Nanobody mutations against a NadR/Ttd14 AAA domain-containing protein

Target, from unclassified Candidatus Dependentiae: MKKKIVVFNGVHGAGKSTLAAALASQDERLVFYPEVGRKVREEVTYNALESGEAFDREVMKREMARDLLLMRSAHVPLVETWHMGNIGYVYARTPHLVDEFTEKLRQQLTYFEPVCIFIHIDWDVFRQRITEKIQPHQVEELIAFYQVIRNATFKLYDELGLPYHIIENQGSMAEGMVKVKECLAEHLD

Starting nanobody, numbered sequentially along the chain: EVQLVESGGGLVQAGGSLRLFCAASGFTFSEYTMAWLRQAPGKRREWVALIAYKDITVYADSVKDRFTISRDNAKNTVSLQMNSLKPEDTAIYFCARYQGPDIDLWGQGTQVTVSS

In silico complex, binder last:
């Protein structure tokens, strides 16, 4: 039997980490597993030019290692990004790794049954959440980059035959939580 | 030695079409997200279209359904087919390469002028 996991994806600023942490704190069946890439950035020093391939390979290595722990857990893991989200970034950052990493994901899908959730915000909401420290033209270039990542993630879901659910998180945390709980009730119960 | 060179710009009447080309040298461009951006007189540079691995494309709302980005990996080129051109499309068009979330390589630009 495949191990059920819940996978949250969404662009930076969509609120997926906050929603996932809050959801896991309210549902004892779930344990939250944060994005591996964030931990790699905290623990390993990479300069911007060197972080592309080396960074993505380290993320893949750690994600594969963590999967061994997820398989043996007694709970349902709530995983941020996971392989699909990581590969979305790889499409935009280091596309020569996409096929290799997708094959590793295909292997993992023989062991895991993901419930795929995409936390969505409109680009106007994204702009509101990040404009304080970023020049306007940098925001637009970043939006274009994140659209590649999002489109790649959806392409992966389609190519792999993985159904996914889009959850709007345009407003309050409470509103987002209601929508996510309704979606998960259909798949966890 | 690592370069992007744009071509195909010129003067065209409103409603007309142009095709821009960007030739990449010194790197394997199929491993990168490539973009077209434009800058009109007195305005900020804005992105127009992106093409990423496996031809994932993204278009700015202002050009959606009128412009088509494509690439030829064998020739190491990216093109922008621009149809139904409007005077508002008048700008210098730049080819660019993304490295992560940032653009790290620009072409010199090619002028497109759309007359009414």
């Amino acid at each position: 039997m495949k191990k059920k996991i819940v996978v949250f994806n969404g662009v930076h600023g969509a609120g997926k980490s906050t929603l996932a942490a809050a959801l896991a704190s309210q549902d004892e069946r779930l344990v939250f597993y944060p994005e591996v890439g964030r931990k790699v950035r905290e623990e390993v020093t990479y300069n911007a030019l060197e972080s592309g391939e080396a960074f993505d390979r380290e993320v893949m290595k750690r994600e594969m290692a963590r999967d061994l722990l997820l398989m043996r857990s007694a709970h349902v893991p709530l995983v941020e990004t996971w392989h699909m989200g990581n590969i979305g970034y790889v499409y935009a950052r280091t596309p020569h790794l996409v096929d290799e990493f997708t094959e590793k994901l295909r292997q993992q899908l023989t062991y895991f049954e993901p419930v795929c959730i995409f936390i969505h915000i409109d680009w106007d909401v994204f702009r509101q959440r990040i404009t304080e420290k970023i020049q306007p033209h940098q925001v637009e270039e970043l939006i274009a980059f994140y659209q590649v990542i999002r489109n790649a993630t959806f392409k992966l879901y389609d190519e792999l035959g993985l159904p996914y659910h889009i959850i709007e998180n345009q407003g309050s945390m409470a509103e987002g939580m209601v929508k996510v709980k309704e979606c998960l009730a259909e798949h966890l119960d | 030695e690592v370069q992007l060179v744009e071509s195909g710009g010129g003067l065209v009447q409103a409603g007309g079409s142009l095709r821009l080309f960007c030739a990449a040298s010194g790197f394997t461009f199929s491993e990168y997200t490539m973009a077209w951006l434009r800058q009109a007189p007195g305005k900020r540079r804005e992105w127009v279209a992106l093409i990423a691995y496996k031809d994932i494309t993204v278009y700015a709302d202002s050009v959606k359904d009128r412009f088509t980005i494509s690439r030829d990996n064998a020739k190491n080129t990216v093109s922008l087919q621009m149809n139904s051109l409007k005077p508002e499309d008048t700008a210098i068009y730049f080819c660019a390469r993304y490295q992560g979330p940032d653009i790290d390589l620009w072409g010199q630009g090619t002028q497109v002028t759309v007359s009414s």

Every structure and binding change here is a computed prediction, not a measurement.

Q: Characterise the binding outcome of T to N at position 33 with G to I at position 100.

A: Predicted binding improves, making this the incumbent, the design that later steps build on. Both original residues only graze the target. In CDR1, N33 hydrogen-bonds to the backbone of target Y91 and A92, a natural role for an amide. In CDR3, I100 rests against target A92 and F145. Either mutation could be responsible.

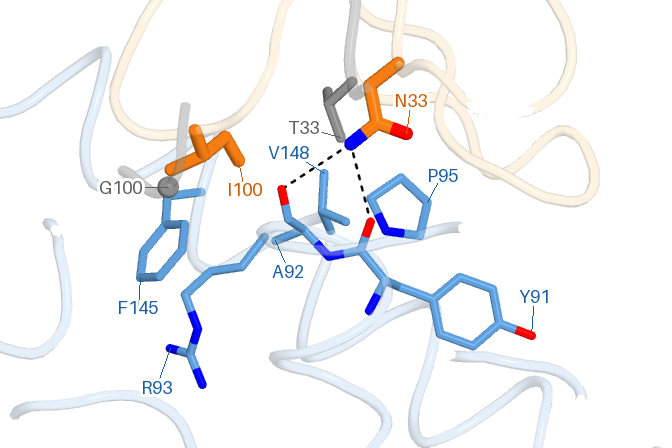
T to N at position 33 and G to I at position 100 near target Y91, A92 and F145, with old side chains gray, new ones orange and target residues blue. In every panel, a dashed line is a polar contact in that particular model; some don't hold up in repeat predictions, and the text doesn't count them.

Q: How do L to G at position 50 and A to L at position 52 change affinity?

A: They are predicted to lower it sharply, so the incumbent stays. Both CDR2 positions originally brush target V148. G50 loses touch, while L52 presses on target Y91 and V148. Binder W47 also loses its hydrogen bond to target E140. A cavity at 50, crowding at 52, or both may outweigh the added packing.

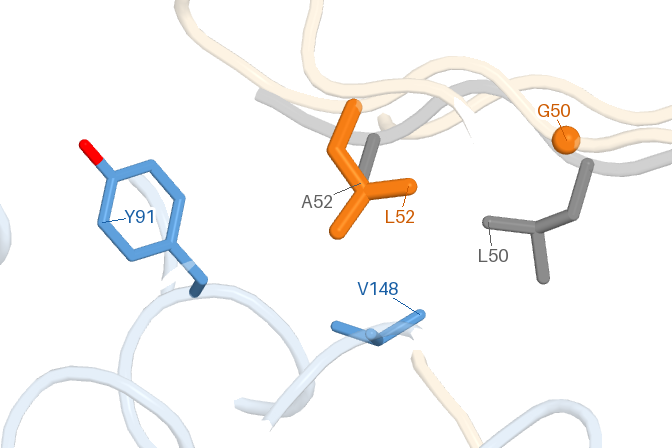
L to G at position 50 and A to L at position 52, with target Y91 and V148.

Q: If we swap I to S at position 56, does the binder hold on any differently?

A: Yes, its predicted hold is far weaker, and the mutation is dropped. In CDR2, I56 nestles among target Y91, N151, A152 and K155. A small polar serine probably cannot fill that space, though the variant cannot be placed reliably enough to read its contacts.

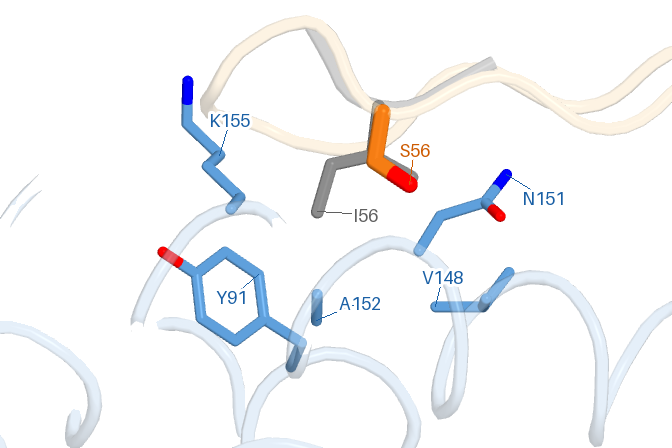
I to S at position 56, overlaid on the incumbent's pose, with target Y91, N151, A152 and K155.

Q: If the binder carried Y to H at position 53, would binding get stronger?

A: No, it is predicted to weaken, so Y53 stays. This CDR2 tyrosine lies against target Y91, P95, V98 and D99, hydrogen-bonding to D99. Histidine keeps the other contacts but loses D99. That alone does not establish the cause.

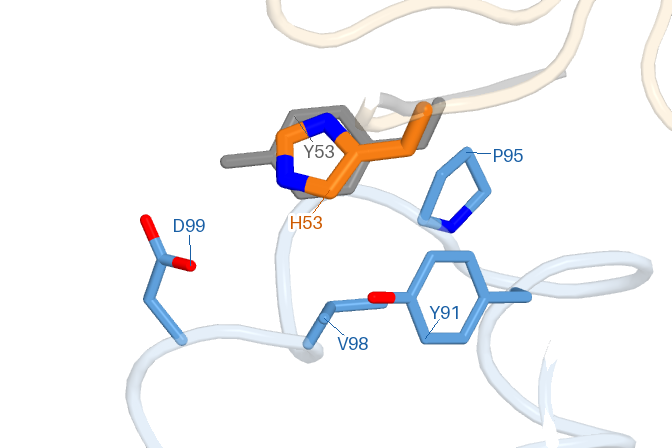
Y to H at position 53, with target Y91, P95, V98 and D99.

Q: Characterise the outcome of Y to R at position 53 with T to N at position 57.

A: Predicted binding is essentially unchanged, and the incumbent stands. R53 retains most of the tyrosine's packing, hydrogen-bonds to the backbone of target P95 and forms a salt bridge with target D99. Binder K54 loses its own bridge to D99, so the changes may cancel. Position 57 skims target N151 either way.

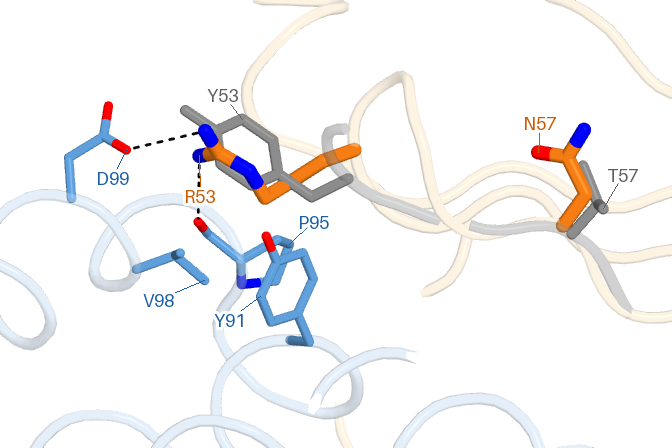
Y to R at position 53 and T to N at position 57, with target P95 and D99.

Q: What do E to H at position 31 and P to Y at position 101 do to affinity?

A: They are predicted to raise it, and both join the incumbent. Position 31 touches target H96 before and after. P101 has no stable contact, whereas Y101 lies against target A92, R93 and F145 and hydrogen-bonds to R93. Binder I100 shifts from A92 and F145 to R93. The new ring is a plausible source of the gain, but neither mutation is tested alone.

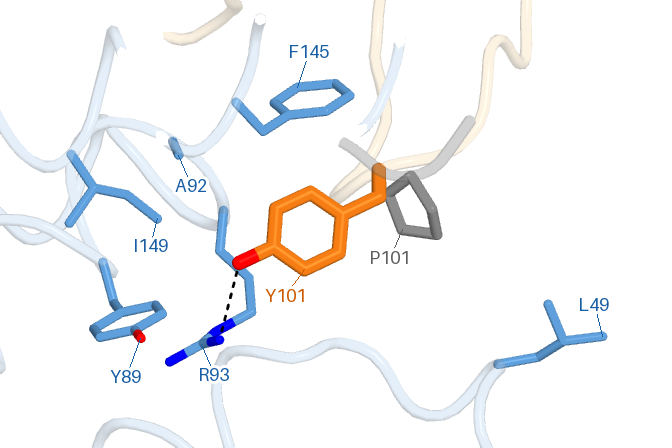
P to Y at position 101, with target A92, R93 and F145.

Q: With Y to R at position 32 and L to A at position 50, does the binder grip differently?

A: Yes, its modelled grip loosens, and neither is kept. Y32 only grazes target P95, and arginine finds no lasting partner. L50 now meets target F145, a contact alanine loses. Both variants that shrink position 50 fare worse, suggesting its bulk is useful, although each carries a second mutation.

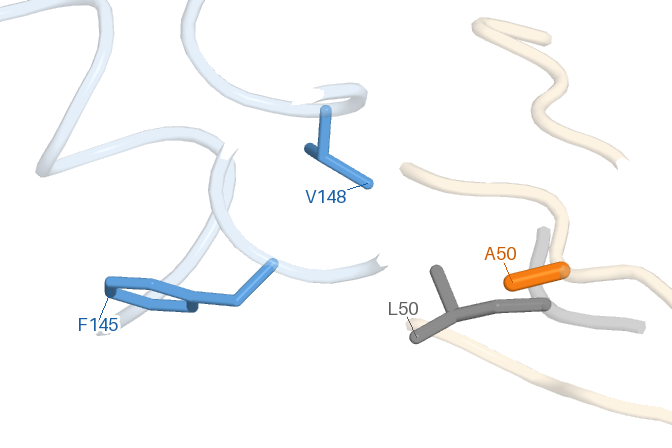
L to A at position 50, with target F145 and V148.

Q: Would I to G at position 100 strengthen binding?

A: Yes, predicted binding strengthens, and the restored glycine enters the incumbent. I100 sits against target S51, G52 and R93. G100 instead makes a backbone-to-backbone hydrogen bond with R93. With Y101 covering the nearby hydrophobic surface, a flexible residue without a side chain may let the loop settle closer.

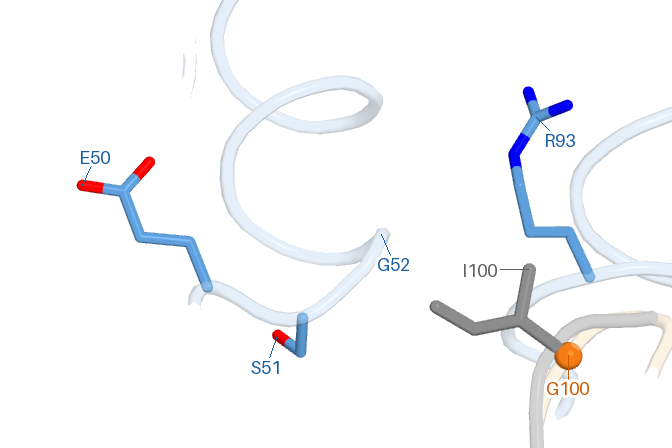
I to G at position 100, with target S51, G52 and R93.

Q: Characterise the outcome of V to F at position 58 with G to N at position 100.

A: Predicted binding is severely impaired, so both are discarded. In the incumbent, V58 of CDR2 fits against target A144, Q147 and V148, and G100 bonds to the backbone of target R93. Either larger residue might crowd its site, but no trustworthy arrangement emerges to show which.

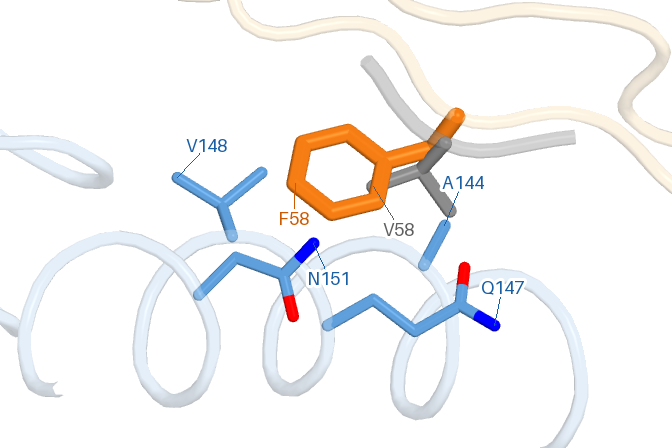
V to F at position 58, with target A144, Q147 and V148.

Q: How does Y to F at position 101 affect affinity?

A: It is predicted to leave it about the same, and Y101 remains. Phenylalanine keeps the packing on target A92, R93 and F145 but, lacking the hydroxyl, loses the hydrogen bond to R93. The ring appears to matter more than that bond.

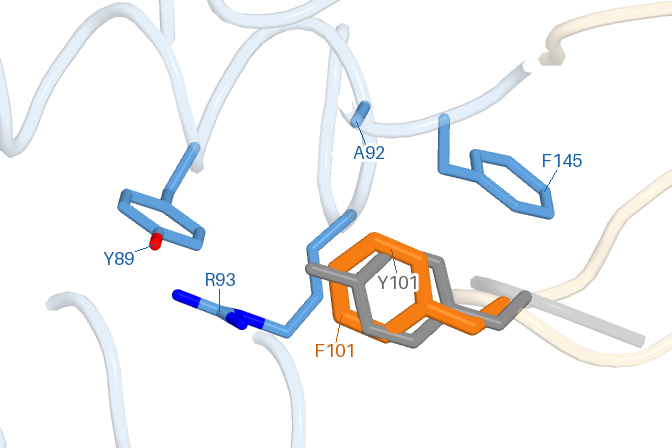
Y to F at position 101, with target A92, R93 and F145.

Q: If we swap A to V at position 52, does the binder's hold change?

A: Yes, it is predicted to slacken, so alanine stays. Both residues contact target V148, and binder L50 gains a contact there, so the contacts do not explain the loss. Together with the earlier leucine variant, this suggests little room at position 52.

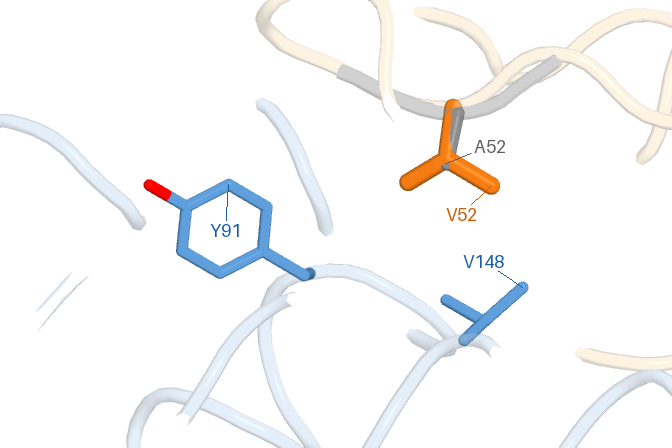
A to V at position 52, with target Y91 and V148.

Q: If the binder carried K to R at position 54 and Y to N at position 98, would it bind more strongly?

A: No, predicted binding weakens, and the incumbent stands. In CDR2, R54 keeps lysine's salt bridges to target D99 and E159 but loses its packing on target Y91 and K155. In CDR3, N98 still touches target F145, though with less nonpolar surface than tyrosine, and binder Y101 loses target A92. Poorer packing from either mutation could be the reason.

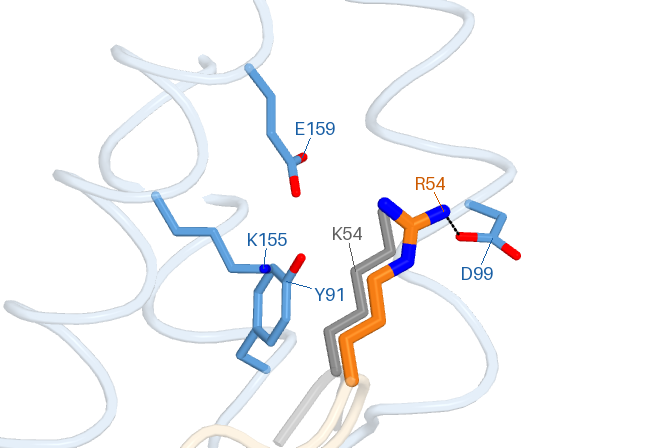
K to R at position 54, with target Y91, D99, K155 and E159.

Q: Characterise the outcome of N to V at position 33 with G to S at position 100.

A: Predicted binding is impaired, and neither carries forward. Valine's side chain cannot make asparagine's hydrogen bonds to the backbone of target Y91 and A92, and it contacts target F145 instead. S100 trades glycine's bond to target R93 for one to the backbone of target S51. Either lost anchor could account for the decline.

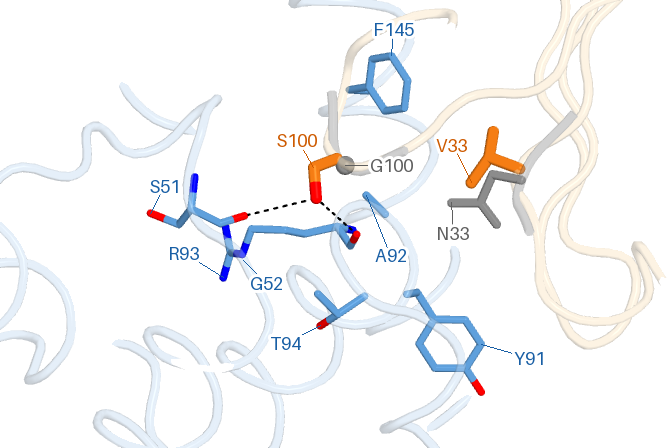
N to V at position 33 and G to S at position 100, with target S51, Y91, A92, R93 and F145.

Q: How does T to A at position 57 change affinity?

A: Hardly at all, by prediction, so T57 is retained. Both residues only skim target N151, suggesting this CDR2 side chain contributes little. Binder Y98 gains a hydrogen bond to target E141 without evident benefit.

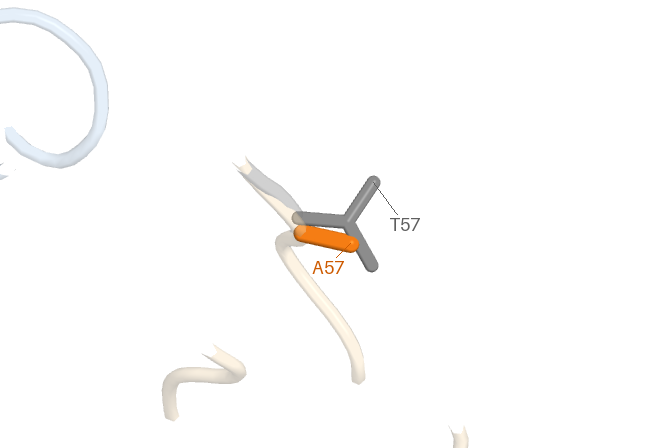
T to A at position 57, with no target residue close enough to draw.

Q: If we swap Y to V at position 53, does the binder hold on any differently?

A: Not really; predicted binding is much as before, and Y53 stays. Valine keeps target Y91 and P95 but gives up V98 and D99, including the hydrogen bond. Losing that bond therefore cannot by itself explain the histidine result. Nonpolar contact with Y91 and P95 may suffice, and valine may supply it better than a polar imidazole.

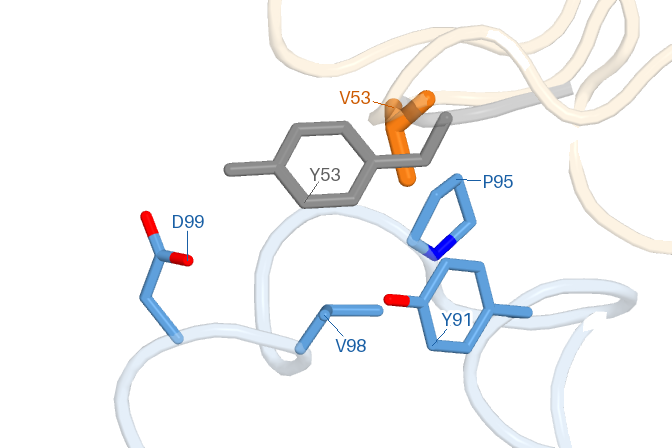
Y to V at position 53, with target Y91, P95, V98 and D99.

The best design is the incumbent from step 8, predicted to bind far better than the start, with a confidently modelled interface. It carries E to H at position 31, T to N at position 33 and P to Y at position 101.

Final sequence: EVQLVESGGGLVQAGGSLRLFCAASGFTFSHYNMAWLRQAPGKRREWVALIAYKDITVYADSVKDRFTISRDNAKNTVSLQMNSLKPEDTAIYFCARYQGYDIDLWGQGTQVTVSS

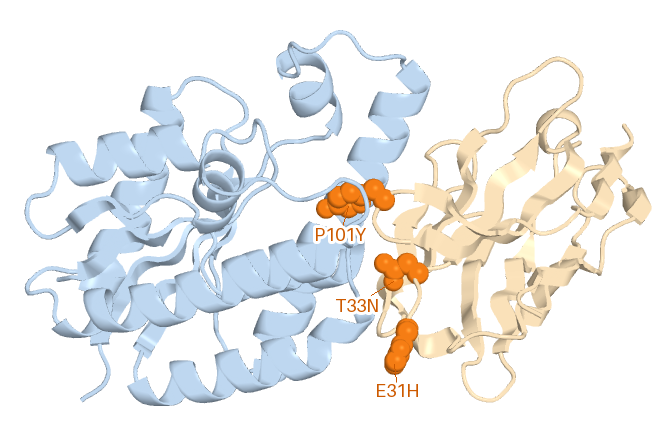
The whole final complex, with the target pale blue, the binder pale orange and side chains that differ from the start as orange spheres.

Against this target, the predictions favor a hydrophobic side chain at binder position 56, between target Y91 and A152, and a small alanine at 52, facing target V148. They favor glycine at 100, bonding to the backbone of target R93, beside tyrosine or phenylalanine at 101, covering target A92, R93 and F145. Paired mutations give less certain support to binder N33 for backbone hydrogen bonds, K54 for salt bridges and packing, and L50, V58 and Y98 for covering the target helix around F145 and V148.

Binder position 57 is tolerant, and 53 accepts tyrosine, valine and apparently arginine. The predictions disfavor histidine at 53, serine at 56, added bulk at 52 or 100 and, more tentatively, shrinking 50 or enlarging 58.